The target is an HTH luxR-type domain-containing protein from Actinomycetes.

Target sequence: MTQPSGEVPGGAAAAWRSRFVSLFDRAPVALAISDAYGLILGANPAFASAWQLQPGKLEGRRLLDILTPTNDRQLRRLDEALRSRRRSRYPVEVSWQVRGAARHGRVTVEPVSDPQDDVPRLLVSLTEEPGAGRSEQPPEDPADGLGPQEARILPLVAAGASGAAIAREVGLTVDGVNYHVTRLCRRLGVPNRPALVARAYVLGLLDPTAWPPRAAAAGPERP

Starting minibinder sequence: MSDEDFDEKEEELLERILKVADGRFDDDDDDYNFDEDEADEVIEDGYPYFGGSGEFMYLKLIVKLVIKAAGDDDFRDDVIEVFMES

Modelled complex:
């Protein structure tokens, strides 16, 4: 076994690479694989769609050429962790441009290595955040109300829908739903979903007279 | 090693990967937290069969990819389909 066209003995052994490629291409989560320095080795369709490109157009580009970190401490922490061979997940707030429109989001970088290969690969996932920016964003304030996606997500959480069901209903990935729920929990100072629901009713973010749950109206139902 | 030995191990690993991918939630939704120890065990159990060939990297990547897409029923079906292809 000396060539990429050669397979591991046993016929089925090379199947793991082929299976990964197939699943990577089909995954509903925006994913890219890079070398340790951010050179993109592959991106799936969900990742490339953030730039309205085909996946092949991203191969060979650098992550820092297509994403702008908006929090230098996060990037430095990741860089230090890679030098120290730490194997955690590292969030980095980012922005990028599509046809002149700014987009904002968060990547999670996770180093993955083969024990026989000291050079790690980076598994990168991207979650787009509506309107989020870097350090100049105003402090989160519960009185500011819900963003458009949060207004759709929160009633479904209150109704007991699973993350997968919510994702399907609102057109996000499960990671995207989890991002918004976690952000809501942080904004409202609560540790979990039951507490989030309770606090949302207390703060008037949910209509206490409605079943199934729905967001307190910003339209016809406003005083 | 024969193709049958790999097929049996692959079916075992598929079953465990599907449990990780299932990420089924009960009413409290705290079950978003898949068991990272179980994911690590799936990876470690695969090493005797796939280590040293580069295939082990892809086993690791599959497990981590599946975790990120946990709870997506359409993707769970894709996992089954891909493992049934030969």
């Amino acid at each position: 076994m000396t060539q990429p066209s050669g397979e591991v003995p046993g016929g089925a052994a090379a199947a793991w690479r082929s299976r990964f490629v197939s699943l990577f291409d089909r995954a509903p989560v925006a994913l890219a694989i890079s070398d340790a320095y951010g050179l993109i080795l592959g991106a799936n369709p969900a990742f490339a769609s953030a730039w309205q490109l085909q996946p092949g157009k991203l191969e060979g580009r650098r992550l820092l050429d297509i994403l702008t970190p908006t929090n230098d401490r996060q990037l430095r922490r990741l860089d230090e962790a890679l030098r120290s061979r730490r194997r955690s997940r590292y969030p980095v707030e980012v922005s990028w441009q599509v046809r002149g429109a700014a987009r904002h989001g968060r990547v999670t970088v996770e180093p993955v290595s083969d024990p026989q290969d000291d050079v790690p690969r980076l598994l990168v996932s991207l979650t787009e955040e509506p309107g989020a920016g870097r350090s100049e964003q105003p402090p989160e304030d519960p009185a500011d109300g819900l963003g458009p996606q949060e207004a759709r997500i929160l009633p479904l959480v209150a109704a007991g829908a699973s993350g997968a069901a919510i994702a399907r209903e609102v057109g996000l990935t499960v990671d995207g739903v989890n991002y918004h729920v976690t952000r809501l929990c942080r904004r409202l100072g609560v540790p979990n979903r039951p507490a989030l629901v309770a606090r949302a009713y207390v703060l008037g973010l949910l209509d206490p007279t409605a079943w199934p749950p729905r967001a307190a109206a910003a339209g016809p139902e406003r005083p | 090693m024969s193709d049958e030995d790999f097929d049996e191990k692959e079916e075992e690993l598929l079953e465990r990967i599907l449990k990780v991918a299932d990420g089924r939630f009960d009413d409290d939704d705290d079950d978003y937290n898949f068991d990272e120890d179980e994911a690590d065990e799936v990876i470690e159990d695969g090493y005797p069969y796939f280590g040293g060939s580069g295939e082990f990297m892809y086993l690791k990547l599959i497990v981590k990819l599946v975790i990120k897409a946990a709870g997506d029923d359409d993707f769970r079906d894709d996992v089954i389909e891909v493992f049934m292809e030969s």

All structures and binding effects described here are computed, not measured.

## Step 1: E55D

Q: What does shortening an acid on binder helix 4, E55D, do?

A: It is predicted to be tolerated, and the starting design remains the reference. Like Glu55, Asp55 lies against the target's Ala13 and Trp16. In a shifted pose it also touches Ala12 and hydrogen-bonds to the Ala13 backbone, without evident benefit.

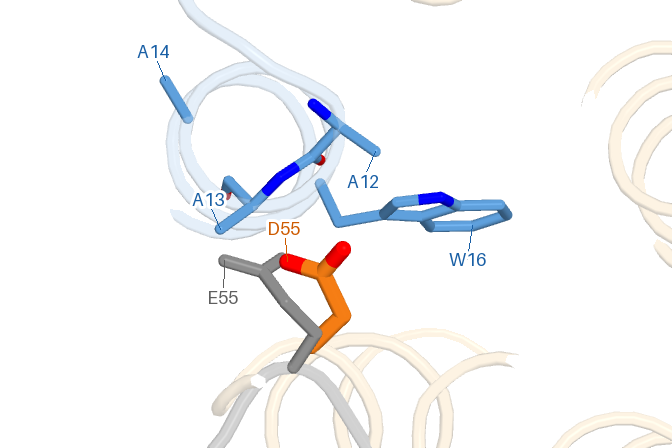
E55D, with the old side chain in gray overlaid on the new pose, the new one in orange, and target Ala12, Ala13, Ala14 and Trp16 in blue. In every panel, a dashed line is a polar contact in that particular model; the text follows the consensus of the predictions, so the two can differ.

## Step 2: G54R

Q: How does a binder loop respond to G54R?

A: Predicted binding is about the same, so the reference stands. Gly54 only grazes target Asp114, whereas Arg54 brings positive charge near target Arg121. The binder shifts, gaining polar contacts and losing packing elsewhere, and these effects may cancel.

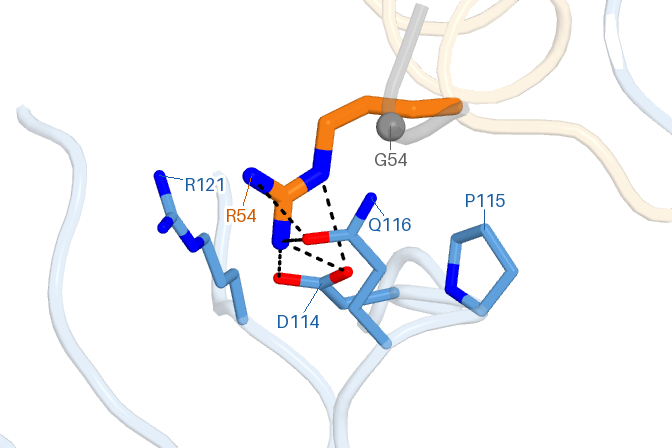
G54R beside target Asp114, Pro115, Gln116 and Arg121.

## Step 3: I17T

Q: What follows from the smaller, more polar side chain of I17T in helix 1?

A: The mutant matches the reference in silico and is not kept. Ile17 rests on target Trp16, while Thr17 has no lasting target contact. A new hydrogen bond from binder Glu10 to that tryptophan may compensate.

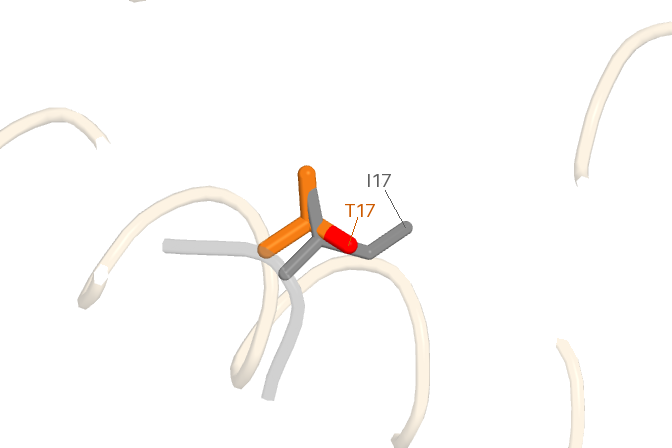
I17T, with the old binder overlaid on the new pose and no target residue close enough to draw.

## Step 4: D78F

Q: What if D78F replaces an acid on helix 5 with a ring?

A: The mutation is predicted to be neutral, and Asp78 stays. The aspartate forms a salt bridge with target Arg26, whereas Phe78 lies against Ser22, Leu23 and Arg26. Binder Glu81 also loses its bridge to Arg26, so the added packing may only replace the lost charge pairing.

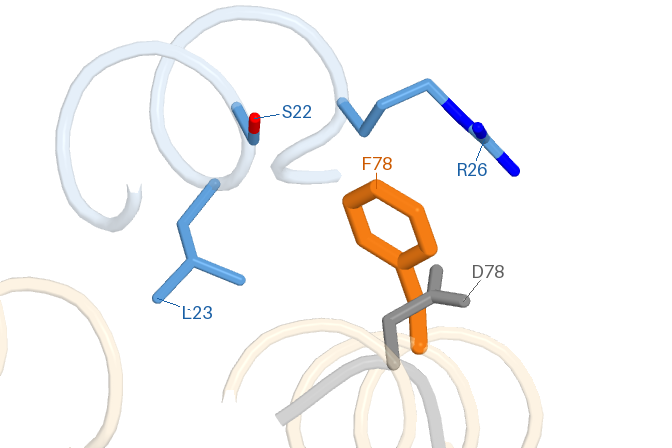
D78F, overlaid in the new pose, with target Ser22, Leu23 and Arg26.

## Step 5: L13Q

Q: How does L13Q, which puts an amide in helix 1, fare?

A: It underperforms in silico and is dropped. Leu13 has no persistent target contact in this reference, and Gln13 merely brushes target Trp16, so the contacts explain little. Leucine may help hold the binder's own helices together.

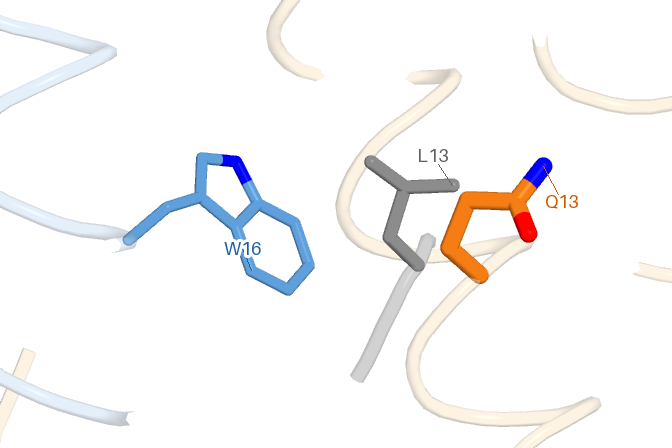
L13Q near target Trp16.

## Step 6: K64Y

Q: What comes of trading a charge for a ring on helix 4 with K64Y?

A: The mutant is predicted to bind better and becomes the reference. Lys64 touches the target's Glu110, Val112 and Leu123, forming a salt bridge with Glu110. Tyr64 gives up that bridge and Leu123 but keeps the other packing and reaches target Arg87. Binder Glu36 and Asp40 also gain salt bridges to Arg87. The broad ring may suit this partly polar surface, although the gain could be partly indirect.

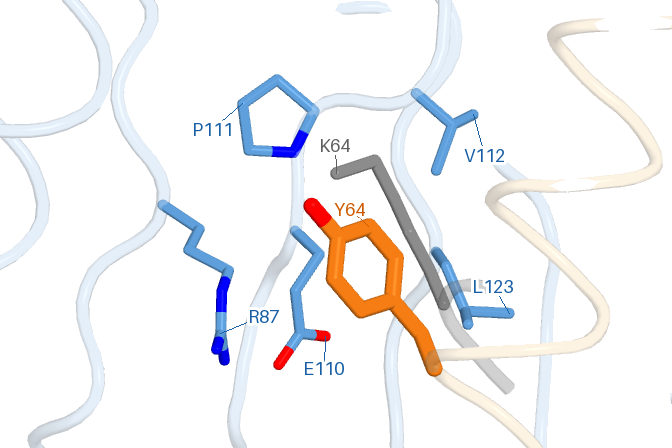
K64Y among target Arg87, Glu110, Val112 and Leu123.

## Step 7: E10D

Q: What happens when E10D shortens an acid in helix 1?

A: It outperforms the reference in silico and is carried forward with K64Y. Glu10 forms a salt bridge with target Arg19. As the pose shifts, Asp10 keeps that bridge and adds packing and a hydrogen bond with target Trp16. The shorter side chain plausibly places its carboxylate where it can serve both partners.

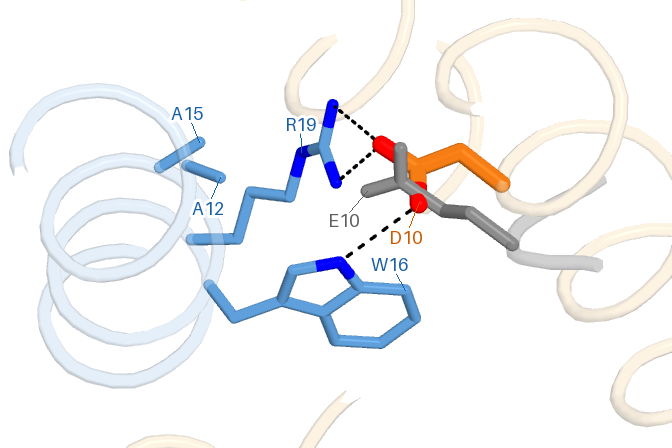
E10D with target Ala12, Ala15, Trp16 and Arg19.

## Step 8: F34E

Q: What is the effect of F34E, which adds a charge to a binder loop?

A: It is predicted to be very damaging and is discarded. Neither Phe34 nor Glu34 steadily touches the target. Yet the pose changes, and binder Asp10 and Phe50 lose hold of target Trp16, despite new contacts elsewhere. Phe34 may support the fold that positions them.

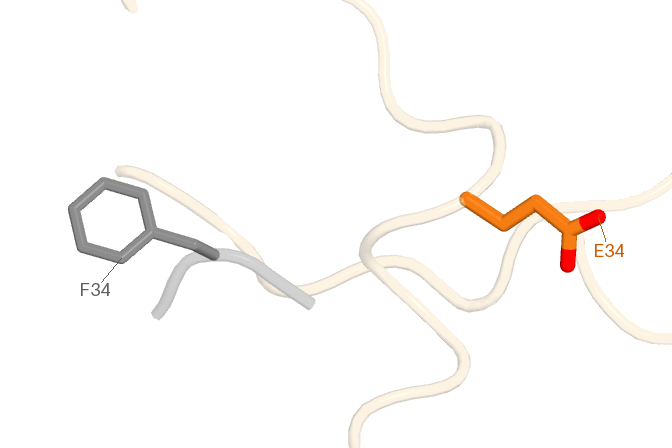
F34E, overlaid in the new pose, with no target residue near enough to show.

## Step 9: Y58Q

Q: How does helix 4 take Y58Q, from aromatic ring to amide?

A: The mutant is predicted to bind far worse, so Tyr58 stays. Tyrosine nestles against the target's Trp16, Arg17 and Phe20 and hydrogen-bonds to Arg17. Gln58 loses that bond and the Phe20 contact, suggesting that a flexible amide fills this aromatic site poorly.

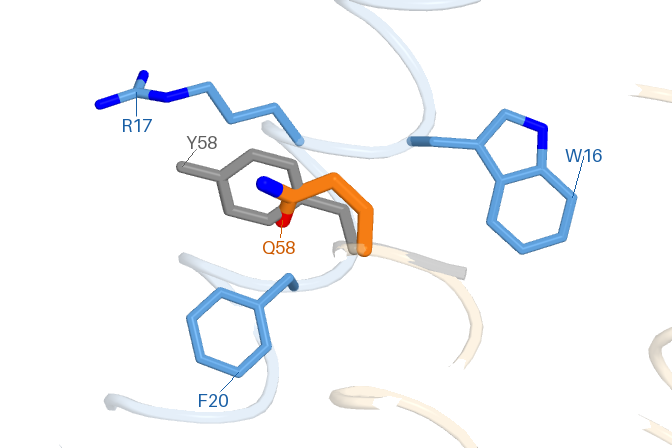
Y58Q against target Trp16, Arg17 and Phe20.

## Step 10: Y58D

Q: And what of an acid at the same position, Y58D?

A: This also underperforms by a wide margin in silico and is rejected. Asp58 touches the same target residues as Tyr58 and even forms a salt bridge with Arg17, but the pose moves and binder Asp10 loses target Trp16. Together, the two substitutions suggest that the ring's size and shape matter more than simply reaching the same neighbours.

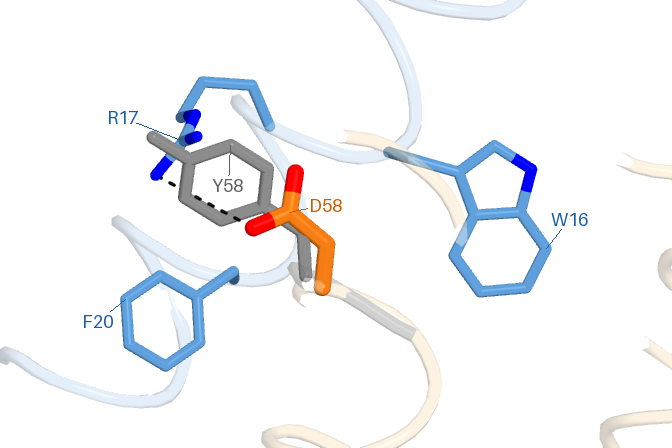
Y58D against target Trp16, Arg17 and Phe20.

## Step 11: D78L

Q: What does an aliphatic side chain on helix 5, D78L, bring?

A: Predicted binding hardly changes, and the reference is retained. Leu78 exchanges the aspartate's salt bridge to target Arg26 for packing against Leu23 and Arg26. As with phenylalanine, nonpolar contact appears to be worth about as much here as the charge pair.

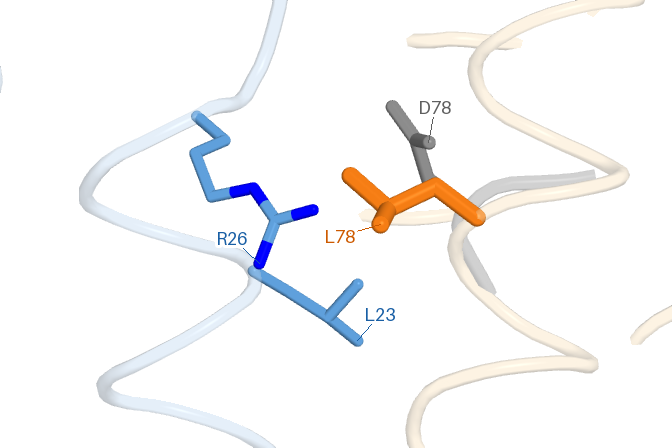
D78L, overlaid in the new pose, beside target Leu23 and Arg26.

## Step 12: E55F

Q: How does the design fare with E55F, a bulky ring on helix 4?

A: It is predicted to bind much worse, and Glu55 is kept. In the current reference, Glu55 touches the target's Ala13 and Trp16 and hydrogen-bonds to both, using the backbone of Ala13. Phe55 retains only packing on Trp16, and binder Phe50 loses its contact there. Since aspartate is tolerated in step 1, this position probably needs a hydrogen-bond acceptor.

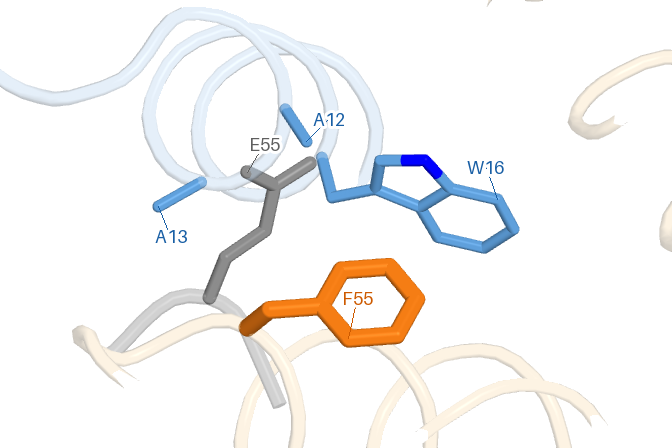
E55F, overlaid in the new pose, with target Ala12, Ala13 and Trp16.

## Step 13: E36N

Q: What results when E36N removes a charge from helix 3?

A: The mutant ties with the reference in silico and is set aside. Glu36 forms a salt bridge with target Arg87, while Asn36 finds no steady partner. New packing of binder Tyr47 on target Pro115, and of binder Tyr64 on target Leu123, may offset the loss.

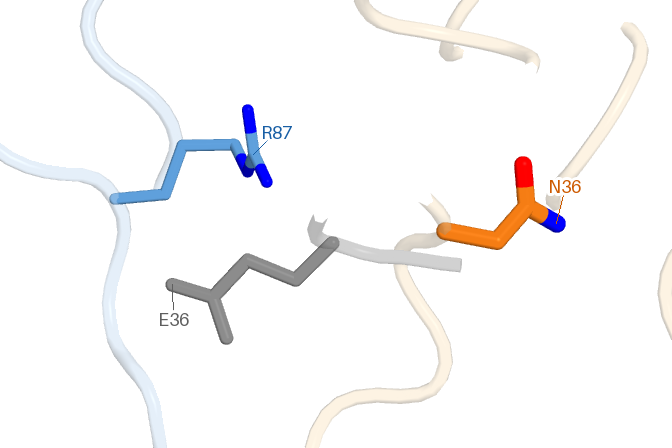
E36N near target Arg87.

## Step 14: N33D

Q: What about adding a charge to helix 2 with N33D?

A: The mutation is predicted to be tolerated but is not adopted. Although the pose shifts, neither Asn33 nor Asp33 consistently contacts the target, which fits the lack of effect.

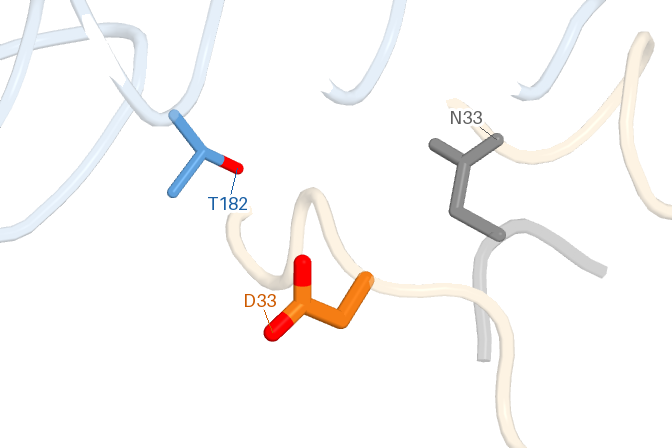
N33D, overlaid in the new pose, with target Thr182.

## Step 15: L59F

Q: What does enlarging a nonpolar residue on helix 4, L59F, change?

A: The design performs about equally in silico, so Leu59 remains. Both side chains lean on target Trp16. The pose adjusts and binder Tyr64 reaches target Leu123, but the larger ring offers no apparent advantage.

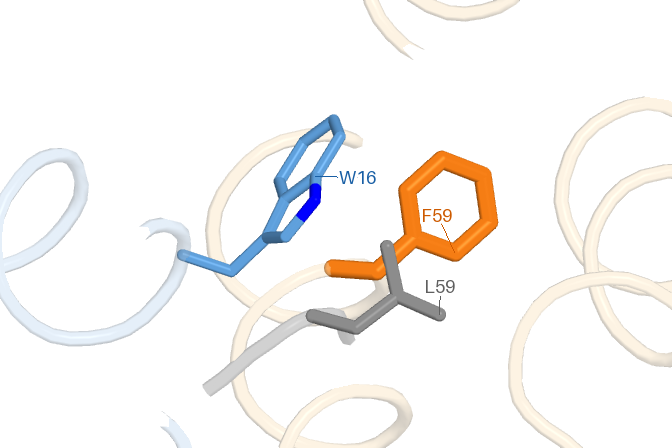
L59F beside target Trp16.

## The design and its target

The best design overall is E10D/K64Y, which is predicted to bind better than the start and has a confidently modelled interface.

Final sequence: MSDEDFDEKDEELLERILKVADGRFDDDDDDYNFDEDEADEVIEDGYPYFGGSGEFMYLKLIVYLVIKAAGDDDFRDDVIEVFMES

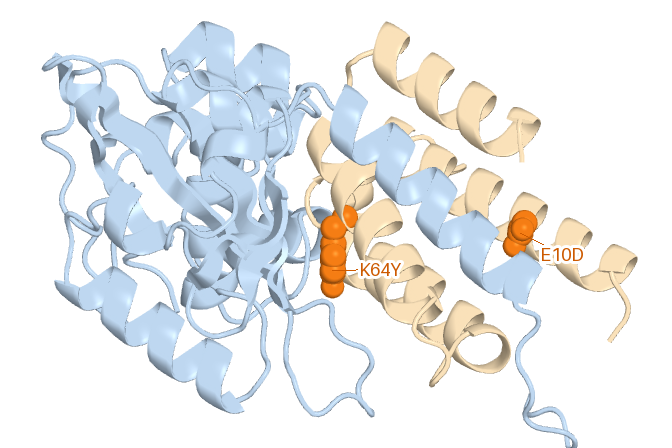
The final complex, with the target in pale blue, the binder in pale orange and the E10D/K64Y side chains as orange spheres.

The predictions favor a binder that surrounds target Trp16 with both packing and hydrogen bonds. That means tyrosine at binder position 58, an acid at 55, leucine or phenylalanine at 59, and an aspartate at 10 that also pairs with target Arg19. Beside target Glu110 and Val112, they prefer tyrosine to lysine at binder position 64.

In the model, binder Leu61, Ile62, Leu65, Phe75, Val79 and Val82 cover the nonpolar patch around target Phe20 and Leu23, though no step tests them. Binder position 78 accepts either an acid or a nonpolar side chain, and the mutations tried at 17, 33, 36 and 54 make little difference.

The predictions argue against replacing binder Tyr58 with a smaller polar residue or Glu55 with a nonpolar ring. They also disfavor polar replacements for binder Leu13 and Phe34, which appear to matter even when they make no steady contact with the target.